# Side-chain substitutions in a minibinder against a DUF2622 domain-containing protein

The target is a DUF2622 domain-containing protein from Erwiniaceae.

Target sequence: MASFNISIELRGEDDAAADYRRLRSKMSEHGFRHSVSDKTGTHFRLPRDEYTWSGYATRHEVLDKVYLILVEFIPDPGVMVTEAAGRAWRGLKEIDLS

Starting binder sequence: SLEEEIRRLEASIAETKASFQRIKANVKAKMDAVLDAIESGKGSFRENLRKLARLKQLLYEARQAILRHVAALRARLRAAKARQ

The predicted pose of the binder on its target:
């Protein structure tokens, strides 16, 4: 079981806000979260271009999966996948995942 | 169950291939539009050449990603079938 951060840059020439809304929907559909949680189970919203995922895969397999999600609707996306040894944050908004 | 895992892997391979067909169609449509712009003298010639080059690269990268993803799924499928 490994944990990953996914950073995404959309370089569309159209409505960027609509593209990021569609991105969030597609990523959620495939099990990628736009949040992190602390040790008490409280959830916090990630920056606009960040996602997390945990599972049994290499960072290259995660990269390929995310890239294929993106290229279907966004030409020329930027994607970076990092295997997380740990996370720290400050100033992220607490959210309710109900 | 092991049978359910096998079915899910087979479905994933099929969906991956279907996704690539959609990507190819979308990229081809965009390439055709850029070629039409070049032929009709619309927009910047240099910028349209850059767009075409980026679309060709996108298609290449998507094909490589599909091949890797299908190979990984097939390896998992073979392992699951060996455990049957």
């Amino acid at each position: 079981m490994a944990s990953f951060n996914i950073s995404i840059e959309l370089r569309g020439e159209d409505d960027a806000a609509a593209d990021y809304r569609r991105l969030r929907s597609k990523m959620s559909e495939h099990g990628f979260r736009h949040s992190v949680s602390d040790k008490t189970g409280t959830h916090f919203r990630l920056p606009r271009d960040e996602y997390t995922w945990s599972g049994y895969a290499t960072r290259h397999e995660v990269l390929d999966k995310v890239y294929l999600i993106l290229v279907e609707f966004i030409p020329d996306p930027g994607v970076m996948v990092t295997e997380a040894a740990g996370r720290a944050w400050r100033g992220l908004k607490e959210i309710d995942l109900s | 169950s092991l049978e359910e895992e096998i079915r899910r892997l087979e479905a994933s391979i099929a969906e991956t291939k279907a996704s690539f067909q959609r990507i190819k169609a979308n990229v081809k449509a965009k390439m055709d539009a850029v070629l039409d712009a070049i032929e009709s003298g619309k927009g910047s010639f240099r910028e349209n050449l850059r767009k075409l080059a980026r679309l060709k690269q996108l298609l290449y990268e998507a094909r490589q990603a599909i091949l890797r993803h299908v190979a990984a799924l097939r390896a998992r499928l073979r392992a699951a079938k060996a455990r049957q």

All structures and binding changes described here are computational predictions, not experimental observations.

## The helical face around target Leu68 and Glu72

The first design combines p.Asn26His and p.Ala65Phe and is predicted to be a far worse binder than the starting sequence, which remains the current lead. Originally, Asn26 in binder helix 1 hydrogen-bonds to the backbone of target Glu72, while Ala65 in helix 2 rests against target Leu68. The variant cannot be placed reliably on the target. A lost hydrogen bond and crowding by the phenyl ring are both plausible causes, but their effects cannot be separated.

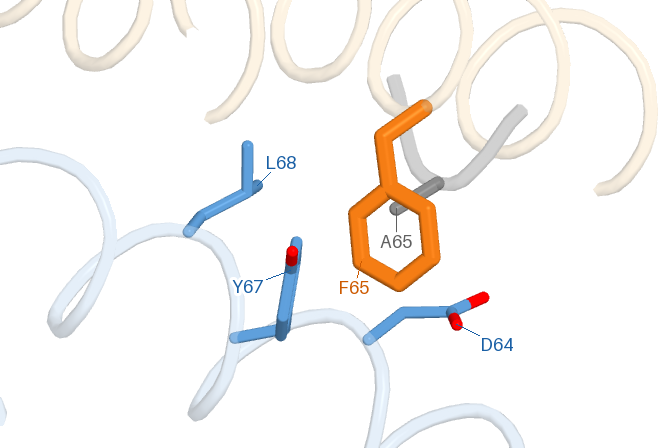
The binder substitution p.Ala65Phe, with the old side chain in gray, the new one in orange, and target Asp64, Tyr67 and Leu68 in blue. In every panel, a dashed line is a polar contact in that particular model; a bond that most other predictions lack is treated as absent in the text.

Carrying p.His69Tyr, the binder is expected to be far stronger, and it becomes the current lead. The histidine in helix 2 touches target Leu68, whereas the tyrosine lies against target Asp64 and Lys65. Binder Arg76 also gains a hydrogen bond to the backbone of target Tyr56 and a salt bridge with target Glu61. The larger ring may seat this end of the helix so that those polar contacts can form.

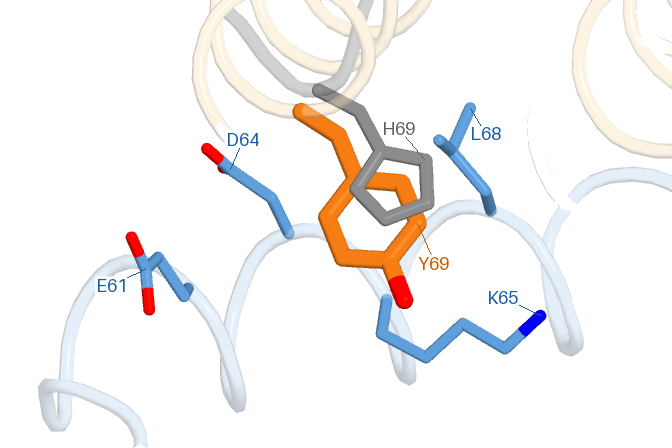
The p.His69Tyr substitution beside target Glu61, Asp64, Lys65 and Leu68.

With p.Leu58Phe under evaluation, the resulting design is modelled as a far looser binder than the current lead and is set aside. Leu58 in binder helix 2 makes hydrophobic contact with target Val71 and Pro75. Phenylalanine yields no dependable model of the complex, suggesting that a rigid ring is too bulky here despite being nonpolar.

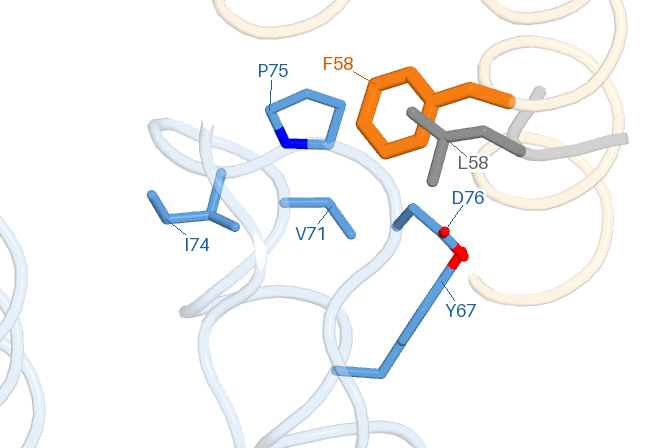
The p.Leu58Phe substitution with target Tyr67, Val71, Ile74, Pro75 and Asp76.

When p.Ile23Val and p.Arg76Thr are present, the binder's hold is predicted to loosen greatly, and neither is kept. At binder position 23 in helix 1, valine still meets target Val71 and Glu72, as isoleucine does. The short threonine at position 76 loses both of arginine's links, to target Tyr56 and Glu61. That loss is the more visible explanation, although valine's smaller surface may contribute.

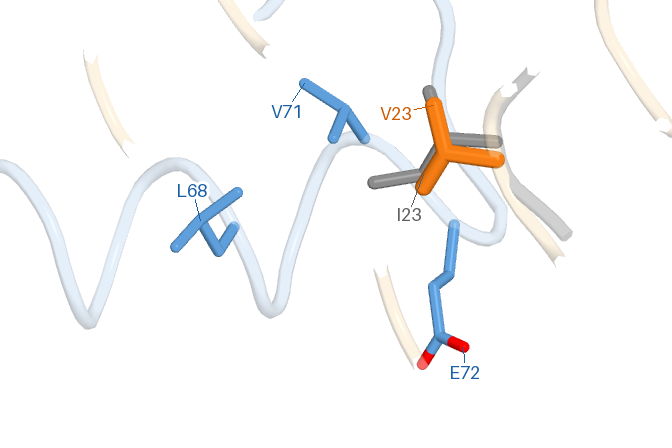
The p.Ile23Val substitution opposite target Leu68, Val71 and Glu72.

## The loop at target Pro75 and Asp76

The p.Leu58Val design is computed to be a better binder than the current lead and replaces it. Valine preserves leucine's contacts with target Val71 and Pro75 and adds Asp76. Binder Ile23 now also reaches target Leu68, and binder Arg54 settles against target Asp76. A more compact hydrophobic side chain may let the two surfaces fit more closely.

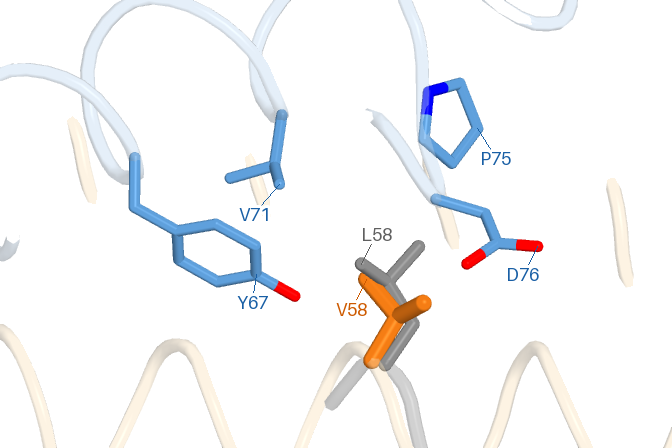
The p.Leu58Val substitution with target Tyr67, Val71, Pro75 and Asp76.

Bearing p.Arg54Thr and p.Arg68Asp, both in helix 2, the binder is predicted to be weaker, so the current lead stands. Threonine still touches target Asp76 but cannot reproduce the salt bridge made by binder Arg54. At binder position 68, a salt bridge with target Asp64 gives way to two neighbouring negative charges. Both substitutions appear ill suited to this acidic surface, though their separate costs are unknown.

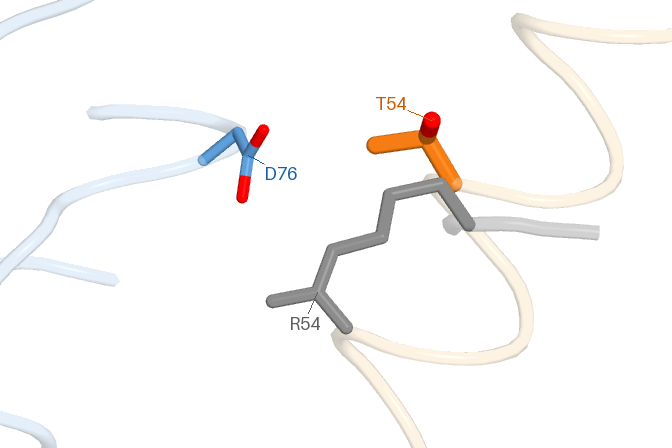
The p.Arg54Thr substitution next to target Asp76.

The pair p.Lys30Arg and p.Ile66Met produces a binder that is modelled as tighter, and both pass into the current lead. Binder position 30 in helix 1 lies against target Pro75 before and after, just as position 66 in helix 2 stays against target Leu68. Flexible methionine might fit the leucine better, but the unchanged contacts neither explain the gain nor assign it to one substitution.

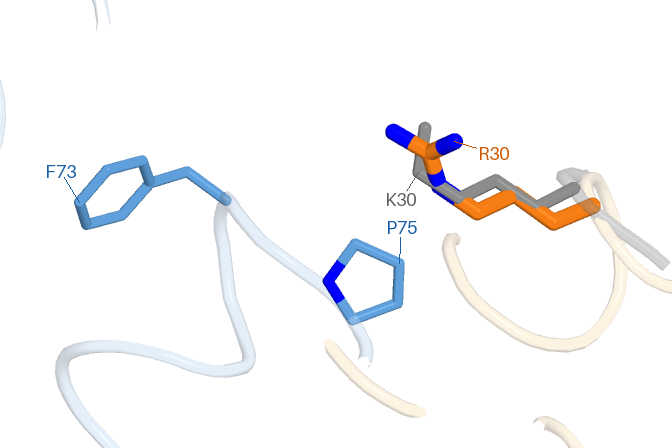
The p.Lys30Arg substitution near target Phe73 and Pro75.

## The charged margins of the interface

With p.Arg76His in place, the binder's hold is expected to stay about the same, and the current lead keeps arginine. Histidine exchanges the salt bridge with target Glu61 for a hydrogen bond and gives up the bond to the backbone of target Tyr56. A polar link to that glutamate may therefore be sufficient here.

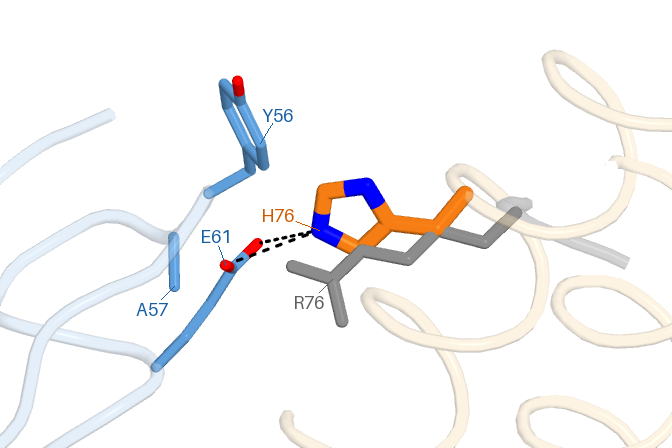
The p.Arg76His substitution with target Tyr56, Ala57 and Glu61.

The design combining p.Ala11Glu and p.Arg76Lys is predicted to be a better binder and becomes the current lead. Lysine retains arginine's hydrogen bond to the target Tyr56 backbone and its salt bridge with target Glu61. Binder position 11 in helix 1 has no persistent contact with the target as either residue. The contacts thus leave the source of the improvement unresolved.

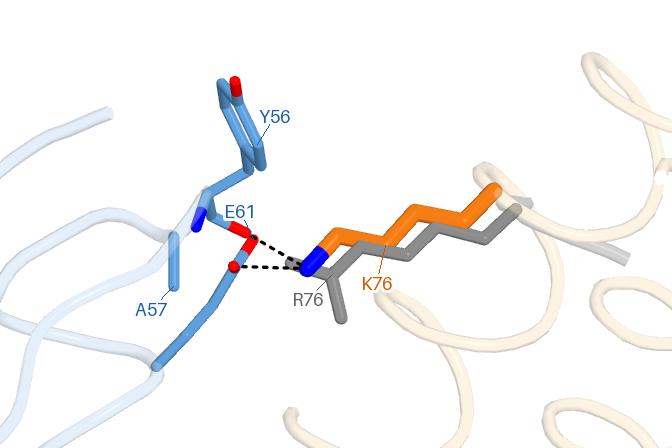
The p.Arg76Lys substitution with target Tyr56, Ala57 and Glu61.

Carrying p.Arg22Leu and p.Arg30Met, the binder is computed to be far weaker, and the pair is dropped. Arg22 in binder helix 1 lies along target Glu72 and forms a salt bridge with it. Leucine does neither, and the hydrogen bond from binder Ser19 to that glutamate also disappears. Methionine at position 30 keeps arginine's contact with target Pro75, so the disrupted polar network is the likelier cause, although it is not tested alone.

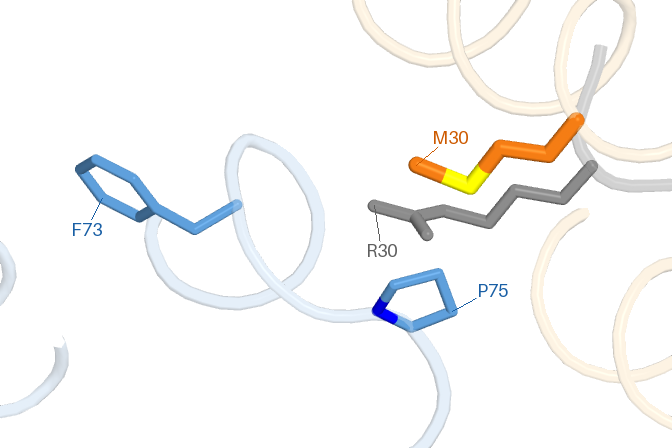
The p.Arg30Met substitution near target Phe73 and Pro75.

Evaluated alone, p.Arg54Glu gives a looser predicted binder than the current lead and is not retained. Binder Arg54 forms a salt bridge with target Asp76 while lying near the like charge of target Arg11. Glutamate engages neither steadily, and binder Val58 loses its contact with target Asp76. Pairing with the aspartate seems to outweigh any repulsion from the target's arginine.

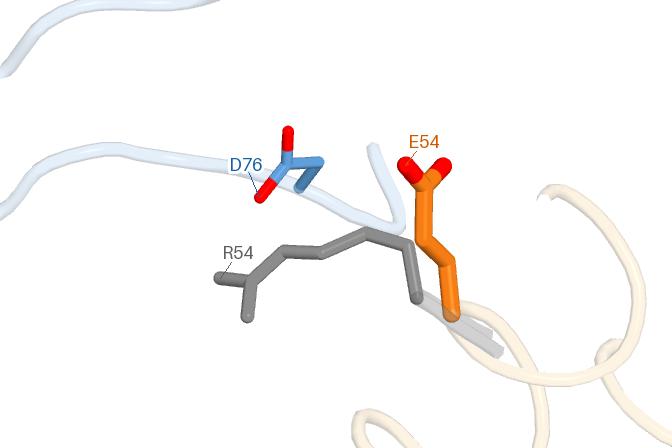
The p.Arg54Glu substitution next to target Asp76.

## The surface around target Tyr67 and Val71

Once p.Val58Phe is introduced, the modelled hold on the target loosens sharply, and valine stays. In the current lead, binder Val58 rests against target Asp76, whereas phenylalanine meets Val71 and Pro75. Contacts are also lost between binder Ile23 and target Leu68, and between binder Glu61 and target Tyr67. The ring may wedge the surfaces apart, consistent with the earlier phenylalanine design at this position.

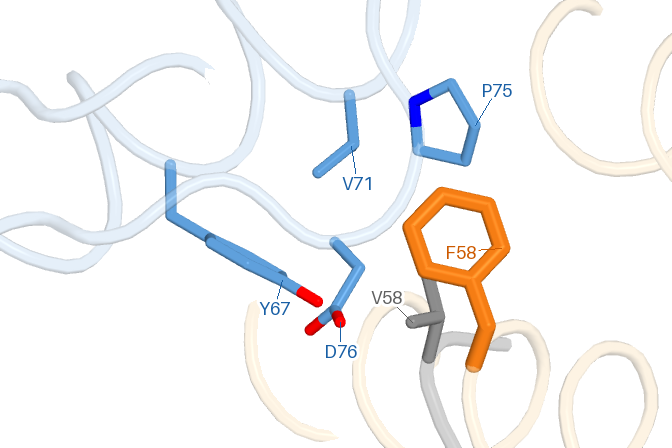
The p.Val58Phe substitution with target Tyr67, Val71, Pro75 and Asp76.

The p.Ala62Glu design is predicted to be a far worse binder than the current lead and is discarded. Ala62 in binder helix 2 only grazes target Tyr67, Leu68 and Val71, and with glutamate no reliable bound arrangement emerges. A longer, charged side chain probably finds neither room nor a compensating partner on this largely nonpolar patch.

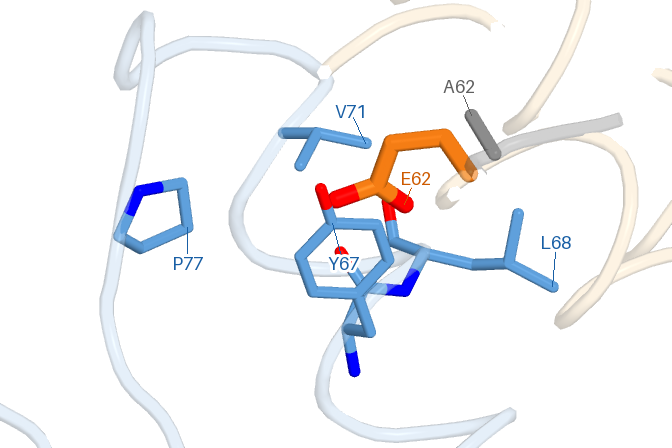
The p.Ala62Glu variant laid onto the earlier design's pose, with target Tyr67, Leu68, Val71 and Pro77.

With p.Val58Asn, the binder is expected to be weaker, leaving the current lead unchanged. Asparagine trades valine's contact with target Asp76 for a hydrogen bond to the backbone of target Pro75. That bond may not repay the cost of removing water from an amide where a small hydrophobic group fits.

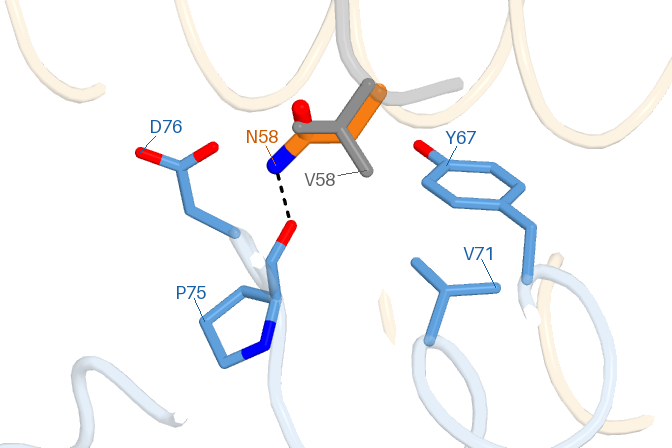
The p.Val58Asn substitution with target Tyr67, Val71, Pro75 and Asp76.

When p.Arg22Asn and p.Arg54Tyr are evaluated together, the computed binding is far looser, and neither is carried forward. Binder Asn22 touches and hydrogen-bonds to target Glu72, and binder Tyr54 does the same with target Asp76. Both arginine salt bridges are gone, however, as is the contact of binder Val58 with target Asp76. Neutral hydrogen bonds appear to be a poor replacement for charge pairing at one or both sites.

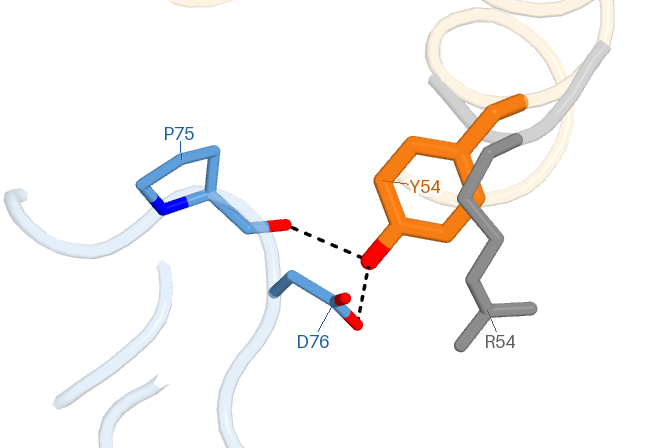
The p.Arg54Tyr substitution beside target Pro75 and Asp76.

If p.Ala65Leu is present, the binder's hold is predicted to loosen greatly, so alanine is retained. In the current lead it sits against target Asp64 and Leu68. Leucine additionally reaches target Tyr67, but binder Glu61 loses that same tyrosine and binder Val58 parts from target Asp76. The extra bulk seems to gain a local contact by displacing other parts of helix 2.

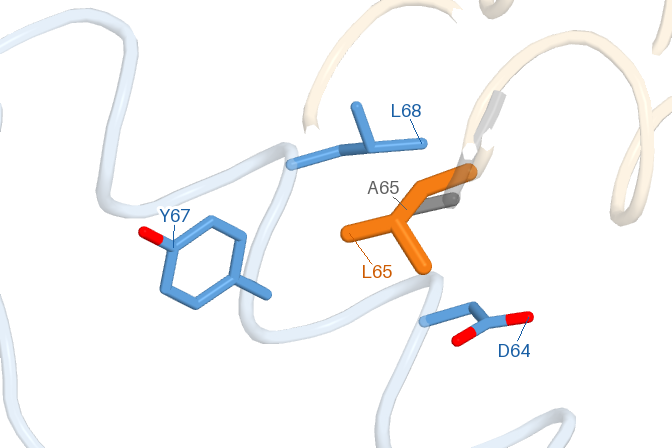
The p.Ala65Leu substitution opposite target Asp64, Tyr67 and Leu68.

The p.Ala62Trp design is modelled as a far worse binder than the current lead and is not adopted. Where alanine lightly brushes target Tyr67, Leu68 and Val71, tryptophan leaves the binder without a trustworthy placement. Since an aromatic and an acidic replacement fare alike, limited space is the simplest inference.

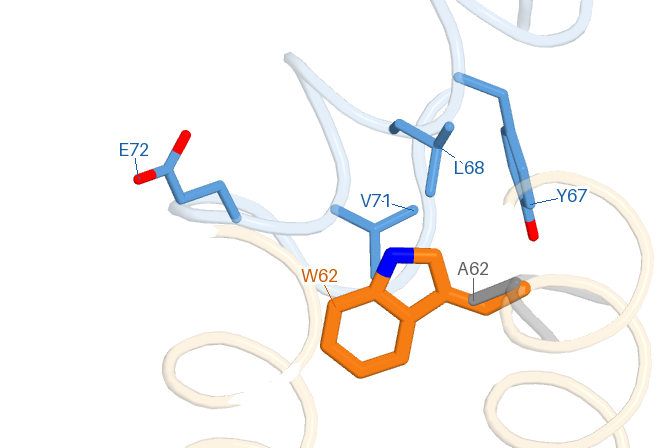
The p.Ala62Trp substitution with target Tyr67, Leu68, Val71 and Glu72.

## The interface as a whole

The best design overall carries p.Ala11Glu, p.Lys30Arg, p.Leu58Val, p.Ile66Met, p.His69Tyr and p.Arg76Lys. It is predicted to bind far better than the starting sequence, and its interface is modelled with confidence.

Final binder sequence: SLEEEIRRLEESIAETKASFQRIKANVKARMDAVLDAIESGKGSFRENLRKLARLKQVLYEARQAMLRYVAALRAKLRAAKARQ

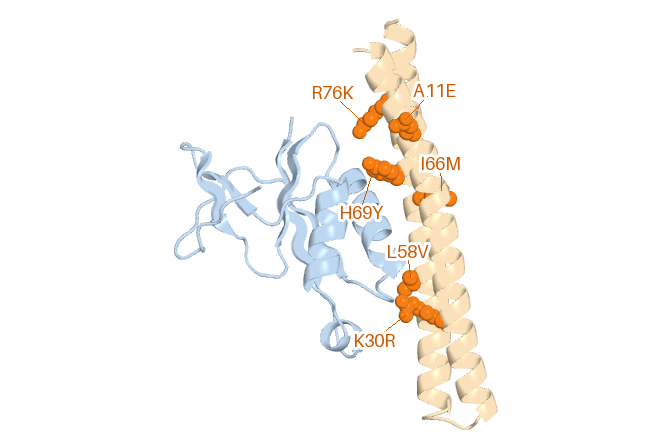
The whole final complex, with the target in pale blue, the binder in pale orange and the side chains that differ from the start as orange spheres.

The predictions favor a compact nonpolar centre facing target Tyr67, Leu68, Val71 and the adjoining loop. On the binder, this means alanine at positions 62 and 65 and valine at 58, flanked by hydrophobic Ile23 and Met66, whose individual contributions are not isolated. Tyrosine at binder position 69, lying against target Glu61, Asp64 and Lys65, gives the clearest predicted gain from a single substitution.

Around this centre, the predictions favor positive side chains opposite the target's acids. Binder Arg22, Arg54, Arg68 and Lys76 pair with target Glu72, Asp76, Asp64 and Glu61, respectively, although histidine does about as well as arginine at 76, and the evidence for 22 and 68 comes only from paired substitutions. Binder Ser19 and Asn26 add hydrogen bonds to target Glu72, and binder Arg30 covers target Pro75. The predictions disfavor larger side chains at binder positions 62 and 65, an aromatic ring or polar amide at 58, and replacements that reverse the charge of the basic positions or leave their acidic partners unengaged.